# Fitting a Helical Minibinder to an AarF/ABC1/UbiB Kinase Family Protein

An arginine on a helical stretch marks one side of the binding site on this AarF/ABC1/UbiB kinase family protein. Its charged tip can pair with acids, and its long stem offers a surface to pack against. Most of the remaining site consists of loops. All structures and binding effects described here come from computation rather than measurement, and they may be mistaken.

Target sequence: MRKQINHARRHACFSESALRQNGYHQIGRGAFSKAFVHRDAPDVVIKVGKLYSKRLALTDGFPHFAQQLLDGEITSKFFPKVYDILIDAARGLFWCIMKRYHKQRGAKKMAEQISTTHKAITGSISGTKPIGRFRKAMEKLIDARFISDIHAGNVLWDAKGTPIVIDPICITPRYHRDFYA

Starting 63-residue binder: MTKDGEKQARVLEDLARKGERDVPEFRATAEEQLAELRAAGSPDYADLKALYDEYLRELEAAQ

Predicted starting complex, target first:
């Protein structure tokens, strides 16, 4: 892992074209970012993206979430391992180096369970009980400025079959500067 | 509705459910987002505006 993380640190940047020129290829895409992997570092992902989507009128929650994970402010076996992050608030860009996780059957049902738990705790739904397995993890994501964003595309798995919530939140744009200034 | 519109509708629903405890905050937040979506030329603006109007009516009636 250390060699692969160092490989990613040498190449991490805000430019998708530079990553591609250096042999990184895209393995995933989200609303705010793309995920890249190099053949020489197959277990490490470089995620590159933006802090705000004009098209969606939404602020990206992932860079804040990843920073909290890197700093040890939040922890859970259901959260991804983050190795490094750089947020450029002035340019509205970020890159992140994280452990690679993989798609697996059942992501939709798993995401529904996790999403329901988060929404029940934050009050976005009523009359539905949180699922105990995910309760403690979702309690770490309570903030009135967060919007729950847990769906099939945001649930991956580690090698042991543990579900990993890669990108669980968006941020309400009126609070963008609270997180990225 | 497009895939982006579906995401925006889920966001609006989340805001509306939280807005049961703070209707002015829901109104302010959702209207700012709708204004930006309109300015960006979102193909889903009309559908999202209609959803917002229905949520707002529902929340105000519950007051």
């Amino acid at each position: 892992m250390r060699k692969q993380i160092n490989h990613a640190r040498r190449h991490a940047c805000f430019s998708e074209s530079a990553l591609r020129q250096n042999g990184y290829h895209q393995i995933g895409r989200g609303a705010f970012s793309k995920a890249f992997v190099h053949r020489d570092a197959p277990d490490v992902v470089i995620k590159v993206g933006k802090l705000y989507s004009k098209r969606l009128a939404l602020t990206d929650g992932f860079p804040h979430f990843a920073q909290q994970l890197l700093d040890g402010e939040i922890t859970s076996k259901f959260f991804p391992k983050v190795y490094d992050i750089l947020i450029d608030a002035a340019r509205g860009l970020f890159w992140c180096i994280m452990k690679r996780y993989h798609k697996q059957r059942g992501a939709k049902k798993m995401a529904e369970q996790i999403s329901t738990t988060h929404k029940a705790i934050t009050g976005s739904i009523s009359g539905t009980k949180p699922i105990g397995r995910f309760r403690k993890a979702m309690e770490k994501l309570i903030d009135a400025r967060f919007i729950s964003d847990i769906h099939a595309g945001n649930v991956l798995w580690d090698a042991k079959g543990t579900p990993i919530v890669i990108d669980p939140i968006c941020i309400t744009p009126r609070y963008h500067r609270d997180f990225y200034a | 509705m497009t895939k982006d519109g579906e995401k925006q509708a889920r966001v609006l629903e989340d805001l509306a459910r939280k807005g049961e405890r703070d209707v002015p905050e829901f109104r302010a937040t959702a209207e700012e987002q709708l204004a930006e979506l309109r300015a960006a030329g979102s193909p889903d603006y009309a559908d999202l505006k209609a959803l917002y109007d229905e949520y707002l009516r529902e929340l105000e009636a519950a007051q």

The arginine is target Arg174, which forms salt bridges with Glu25 and Glu32 on binder helix 2. Binder helix 1 runs from target Arg55 and Leu56 toward Ser124, Phe146 and Ile147. Every mutation is in the binder, and each variant is built on and compared with the baseline, the best design so far.

## Backbone contacts and the charged rim

K18T+E25D is predicted to be strongly deleterious. Binder Lys18 hydrogen bonds to the backbone of target Phe146, whereas the shorter threonine finds no lasting partner. Asp25 keeps the salt bridge to target Arg174 and adds a backbone hydrogen bond with it, but gives up the bond to Tyr175. Binder Asp14 and Glu32 also lose interactions. Both mutations shorten the binder's reach, and their effects cannot be separated here.

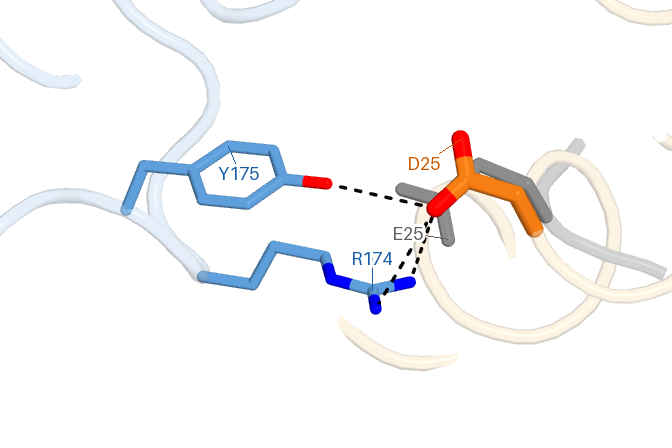
E25D beside target Arg174 and Tyr175, with the old side chain gray, the new one orange and target residues blue. Here and below, any dashes link polar atoms that lie close in one sampled model; the text follows the consensus of the predictions, so the two can differ.

Q33W is expected to enhance affinity. Like glutamine, tryptophan hydrogen bonds to the backbone of target Ala57 and rests on Pro173, but its broad ring also covers Ala57 and Leu58. Binder Leu15 gains contact with target Thr172. The benefit probably comes from burying more nonpolar surface while keeping a hydrogen bond donor. Q33W enters the baseline.

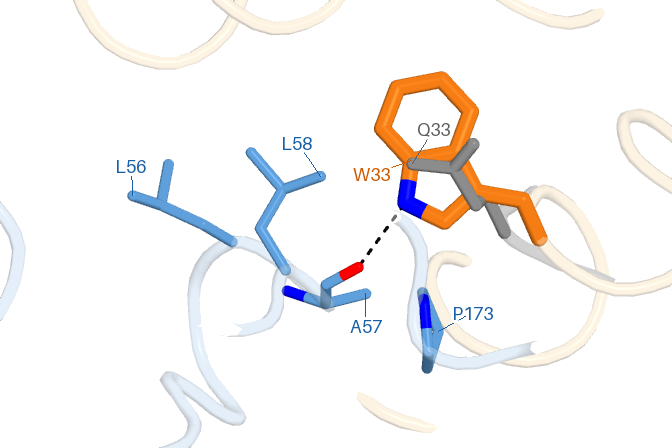
Q33W with target Leu56, Ala57, Leu58 and Pro173.

With D4L+K18Q, predicted binding is much weaker. Leucine cannot reproduce the salt bridge from binder Asp4 to target Arg55, and glutamine has less reach than lysine toward the target's Phe146 backbone. Either change could matter, but the variant cannot be placed reliably, so its contacts are unknown.

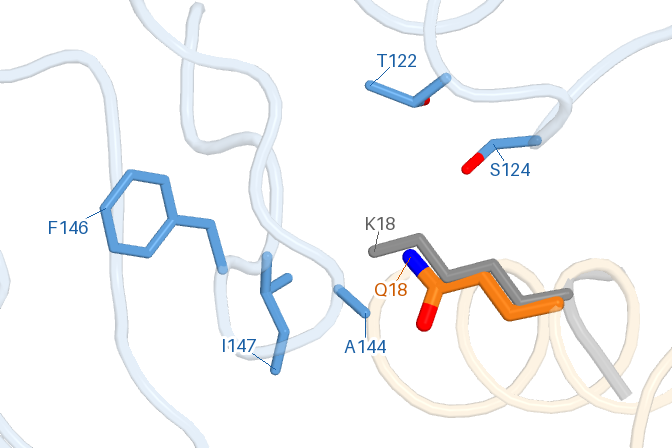
K18Q near target Ser124, Ala144, Phe146 and Ile147.

D4F+K7Y is expected to be a far weaker binder. In the baseline, Asp4 and Lys7 lie against target Leu56 and pair with Arg55 and Asp149, respectively. The variant has no dependable modelled position, plausibly because bulky, uncharged rings cannot replace those salt bridges.

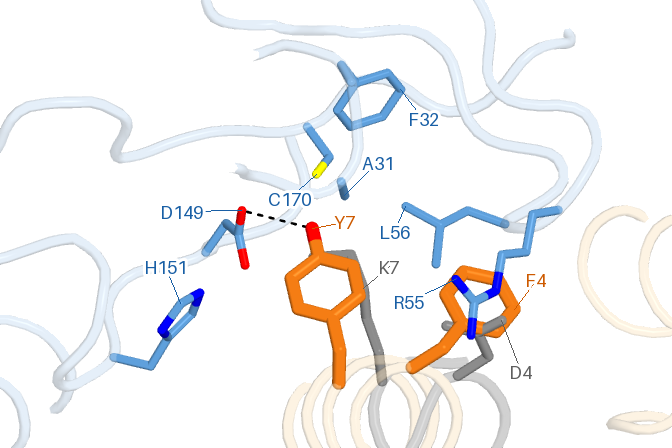
D4F+K7Y with target residues including Arg55, Leu56, Asp149 and His151.

E25M leaves predicted binding essentially unchanged. Binder Glu25 pairs with target Arg174 and hydrogen bonds to Tyr175, while methionine only grazes them. Exposed polar contacts often contribute little because water competes for the same partners, which may apply here. The baseline keeps Glu25.

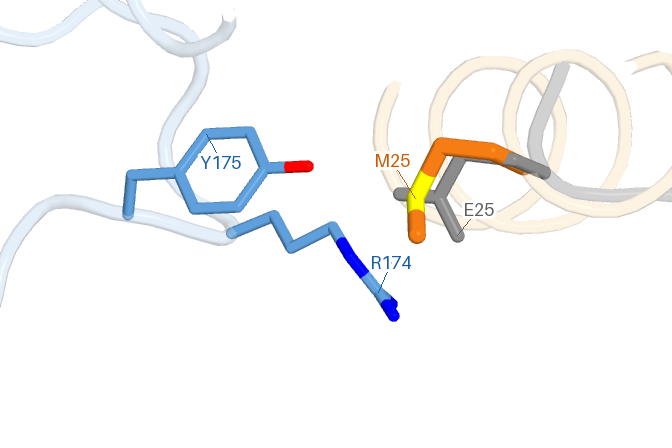
E25M next to target Arg174 and Tyr175.

D4E is expected to reduce affinity sharply. Glutamate preserves the salt bridge to target Arg55 and the packing on Leu56, yet binder Gln8 loses its hydrogen bond to the Leu56 backbone. The extra methylene may disturb the fit against this loop, although the contacts hardly explain so large an effect.

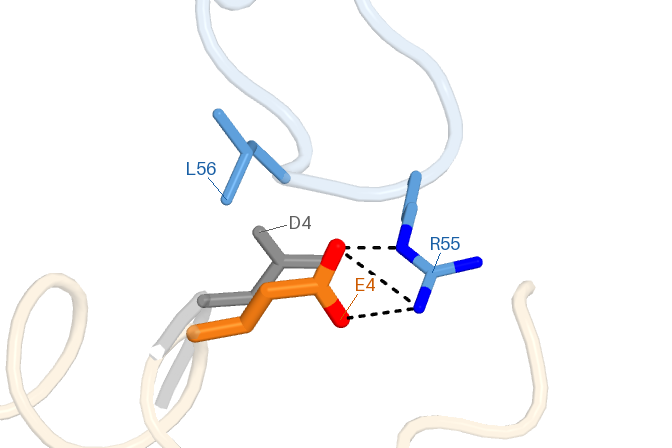
D4E alongside target Arg55 and Leu56.

## Around target Thr172 and Arg174

For A28Y, predicted binding is reduced. Binder Ala28 scarcely reaches target Arg174. Tyrosine packs against it, but binder Thr29 and Glu32 stop doing so. The ring seems to displace existing packing, and a new contact between binder Lys7 and target Leu58 does not appear to compensate.

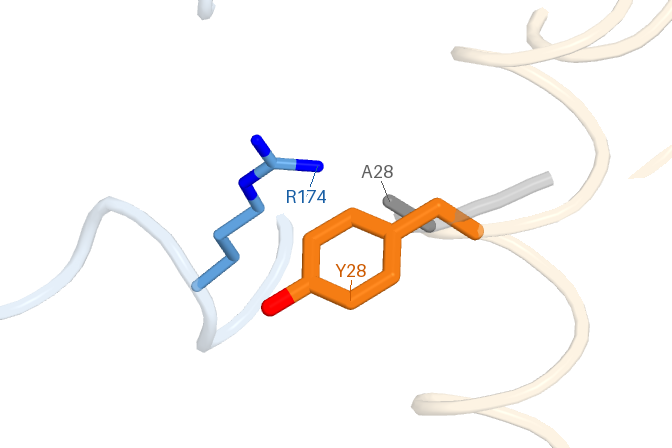
A28Y beside target Arg174.

Q8K+T29N is predicted to be highly beneficial. Lys8 stays against target Leu56 but lacks glutamine's hydrogen bond to its backbone. Asn29 retains threonine's packing on target Thr172 and Arg174 and adds a hydrogen bond to Thr172. Meanwhile, binder Trp33 gains a bond to the backbone of target Leu56, and binder Leu37 settles against that residue. A well-placed amide at position 29 is an attractive explanation, but neither mutation is tested alone. Both join Q33W in the baseline.

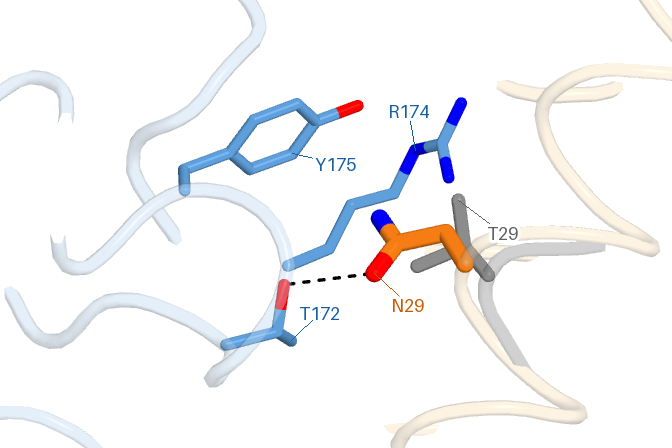
T29N with target Thr172, Arg174 and Tyr175.

A28E is predicted to be neutral. Glutamate turns alanine's marginal contact with target Arg174 into a salt bridge. That arginine already pairs with binder Glu25 and Glu32, so another acid may have little to add. Ala28 stays.

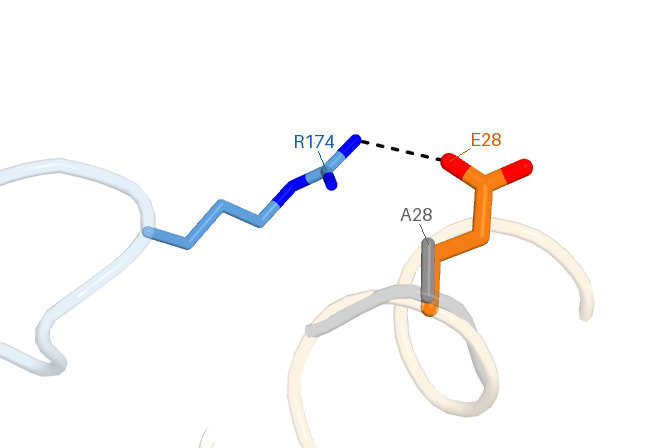
A28E next to target Arg174.

## Along the faces of helices 1 and 2

K18L greatly weakens predicted binding. Leucine's side chain cannot donate the hydrogen bond that lysine makes to the backbone of target Phe146, and no trustworthy bound arrangement emerges. This single mutation suggests that losing Lys18 also contributes to the earlier results with threonine and glutamine.

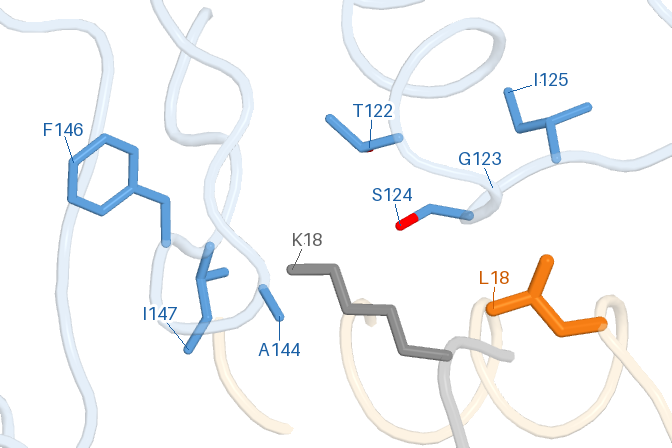
K18L, overlaid on the baseline's pose, near target Ser124, Ala144, Phe146 and Ile147.

With D14S+E36A, predicted binding is about the same. Binder Asp14 hydrogen bonds to target Ser124 and leans on Ile147, while binder Glu36 lies against target Pro173. The smaller replacements merely brush the surface, so these interactions appear dispensable, at least when removed together. Neither mutation is carried forward.

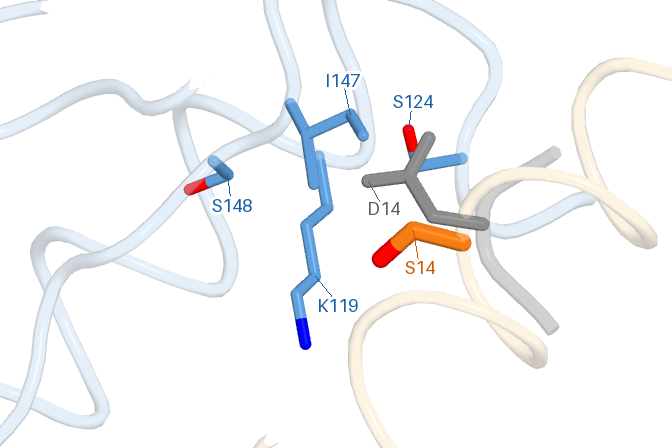
D14S among target Lys119, Ser124, Ile147 and Ser148.

N29Y is expected to reduce affinity substantially. Tyrosine still touches target Thr172 but loses asparagine's hydrogen bond to it and the packing on Arg174. Binder Glu32 no longer packs against Arg174 either, and binder Ala40 leaves target Lys54. Such scattered losses suggest that the large ring shifts helix 2.

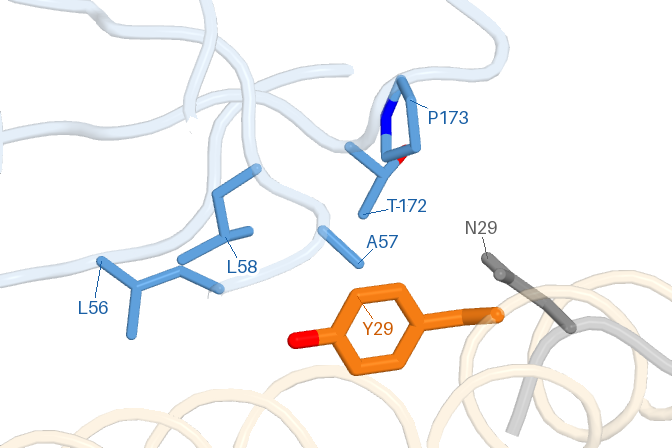
N29Y, with the baseline binder overlaid on the new pose, near target Leu56, Ala57, Leu58, Thr172 and Pro173.

D4T+N29Q is predicted to be severely deleterious. Threonine removes the charge that pairs with target Arg55, and glutamine lengthens the amide side chain that meets target Thr172. The modelled placement is too uncertain to show new contacts, and either mutation could be responsible.

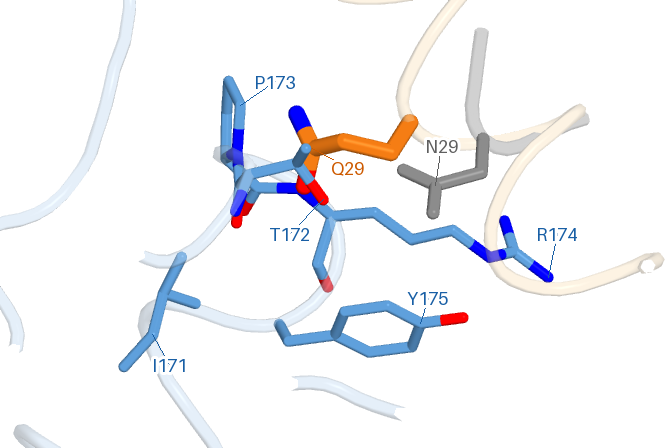
N29Q, overlaid on the baseline's pose, with target Ile171 through Tyr175.

Predicted binding is much reduced by K18I. Isoleucine only skims target Ala144 and Ile147, and the hydrogen bond to the Phe146 backbone disappears, although binder Glu36 gains one to target Tyr52. Together with K18L, this suggests that position 18 needs a long donor despite its nonpolar neighbours.

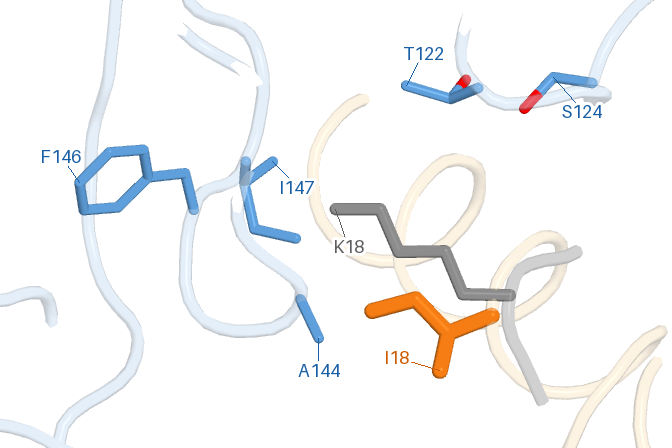
K18I with target Thr122, Ser124, Ala144, Phe146 and Ile147.

## The target's Leu56 loop and neighbouring surfaces

E32I+W33Y is expected to be a much weaker binder. Ile32 forfeits glutamate's salt bridge and packing with target Arg174. Tyr33 hydrogen bonds to the backbone of target Leu56 and packs there, but lacks tryptophan's contacts with Ala57, Leu58 and Pro173. Binder Val11, Leu15 and Glu25 also lose contacts, suggesting a wider rearrangement that cannot be assigned to one mutation.

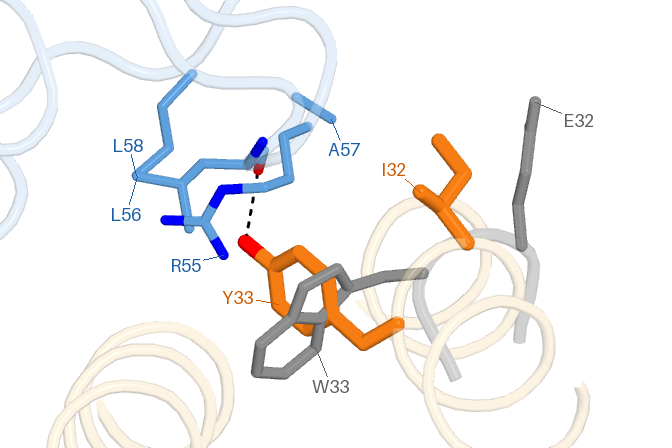
E32I+W33Y, with the baseline binder overlaid on the new pose, beside target Arg55 through Leu58.

N29D causes a large drop in predicted binding. Aspartate is close in size to the asparagine that bonds to target Thr172, but it is charged and its side chain cannot donate a hydrogen bond. A missing donor or crowding of negative charge near binder Glu25 and Glu32 could be the cause. No reliable complex is available to distinguish them.

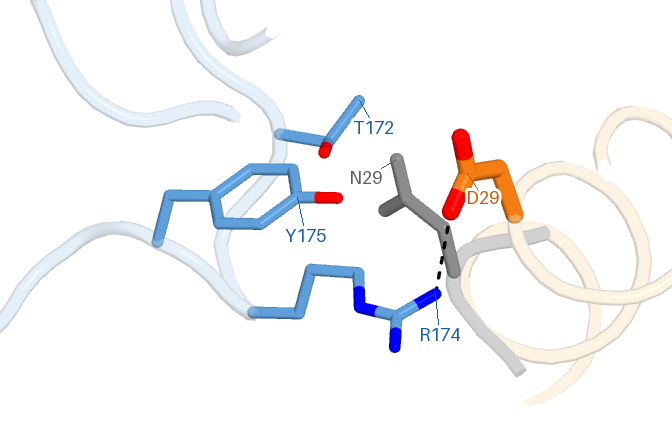
N29D near target Thr172, Arg174 and Tyr175.

For L15F+L37F, predicted binding is far weaker. Binder Leu15 fits against target Ile147 and Thr172, and binder Leu37 against target Leu56 and Ala57. Phenylalanine is also nonpolar but is larger and flatter, so it may crowd the interface or the binder's own core. The variant's position on the target remains unresolved.

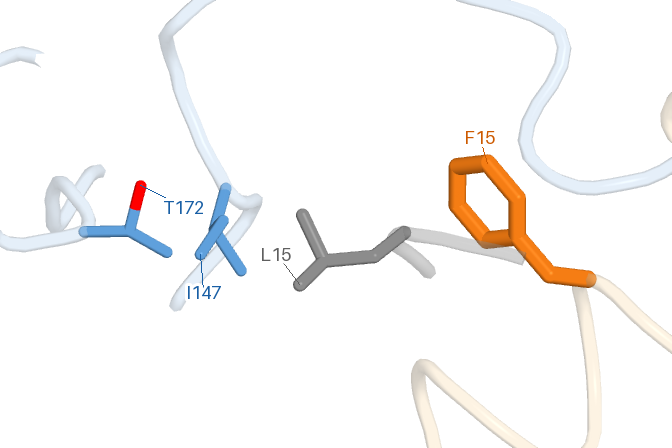
L15F, overlaid on the baseline's pose, beside target Ile147 and Thr172.

K8L+A9L is predicted to be strongly deleterious. Binder Lys8 rests on target Leu56, whereas Ala9 has no persistent target contact. Leucine might seem a natural partner for Leu56, yet the variant yields no convincing bound structure. The known contacts do not explain this result.

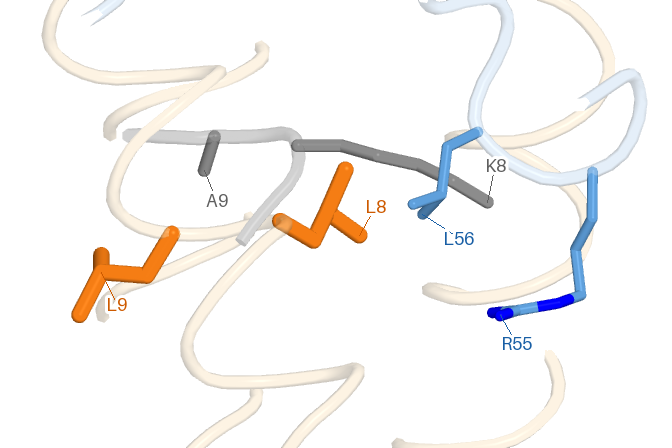
K8L+A9L with target Arg55 and Leu56.

## What the site asks of a binder

The best design overall carries Q8K+T29N+Q33W, and its predicted binding is much stronger than that of the starting design, with a confidently modelled interface.

Final sequence: MTKDGEKKARVLEDLARKGERDVPEFRANAEEWLAELRAAGSPDYADLKALYDEYLRELEAAQ

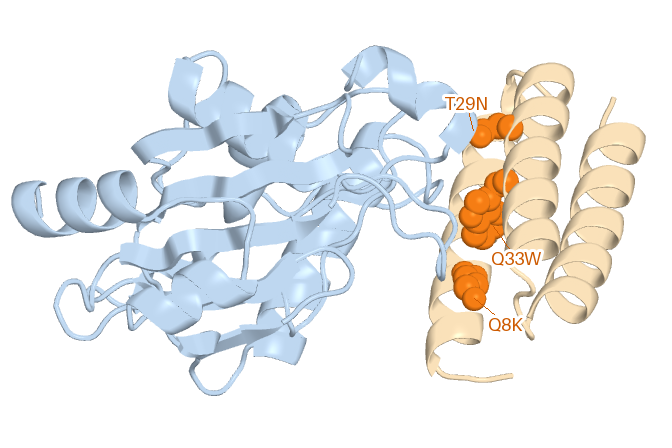
The whole final complex, with the target pale blue, the binder pale orange and the side chains of Q8K+T29N+Q33W as orange spheres.

On binder helix 2, the predictions favor tryptophan at position 33, where it covers target Ala57, Leu58 and Pro173 while hydrogen bonding to the loop backbone. They also favor a compact, neutral amide at position 29 facing target Thr172, introduced here together with Lys8. On helix 1, they favor a short acid, Asp4, opposite target Arg55, and a long donor, Lys18, reaching the backbone of target Phe146. Binder Val11, Leu15 and Leu37 supply aliphatic packing, and Lys7 and Glu32 supply salt bridges, though none of these is tested alone.

Binder positions 14, 25 and 36 appear more tolerant, and an extra acid at 28 brings no predicted gain. The predictions argue against nonpolar replacements at 18, a longer acid at 4, tyrosine at 28 or 29, aspartate at 29, and paired aromatic replacements at 4 and 7 or at 15 and 37. The added bulk they do reward, as in Trp33, extends the packing while preserving the existing hydrogen bond to the target backbone.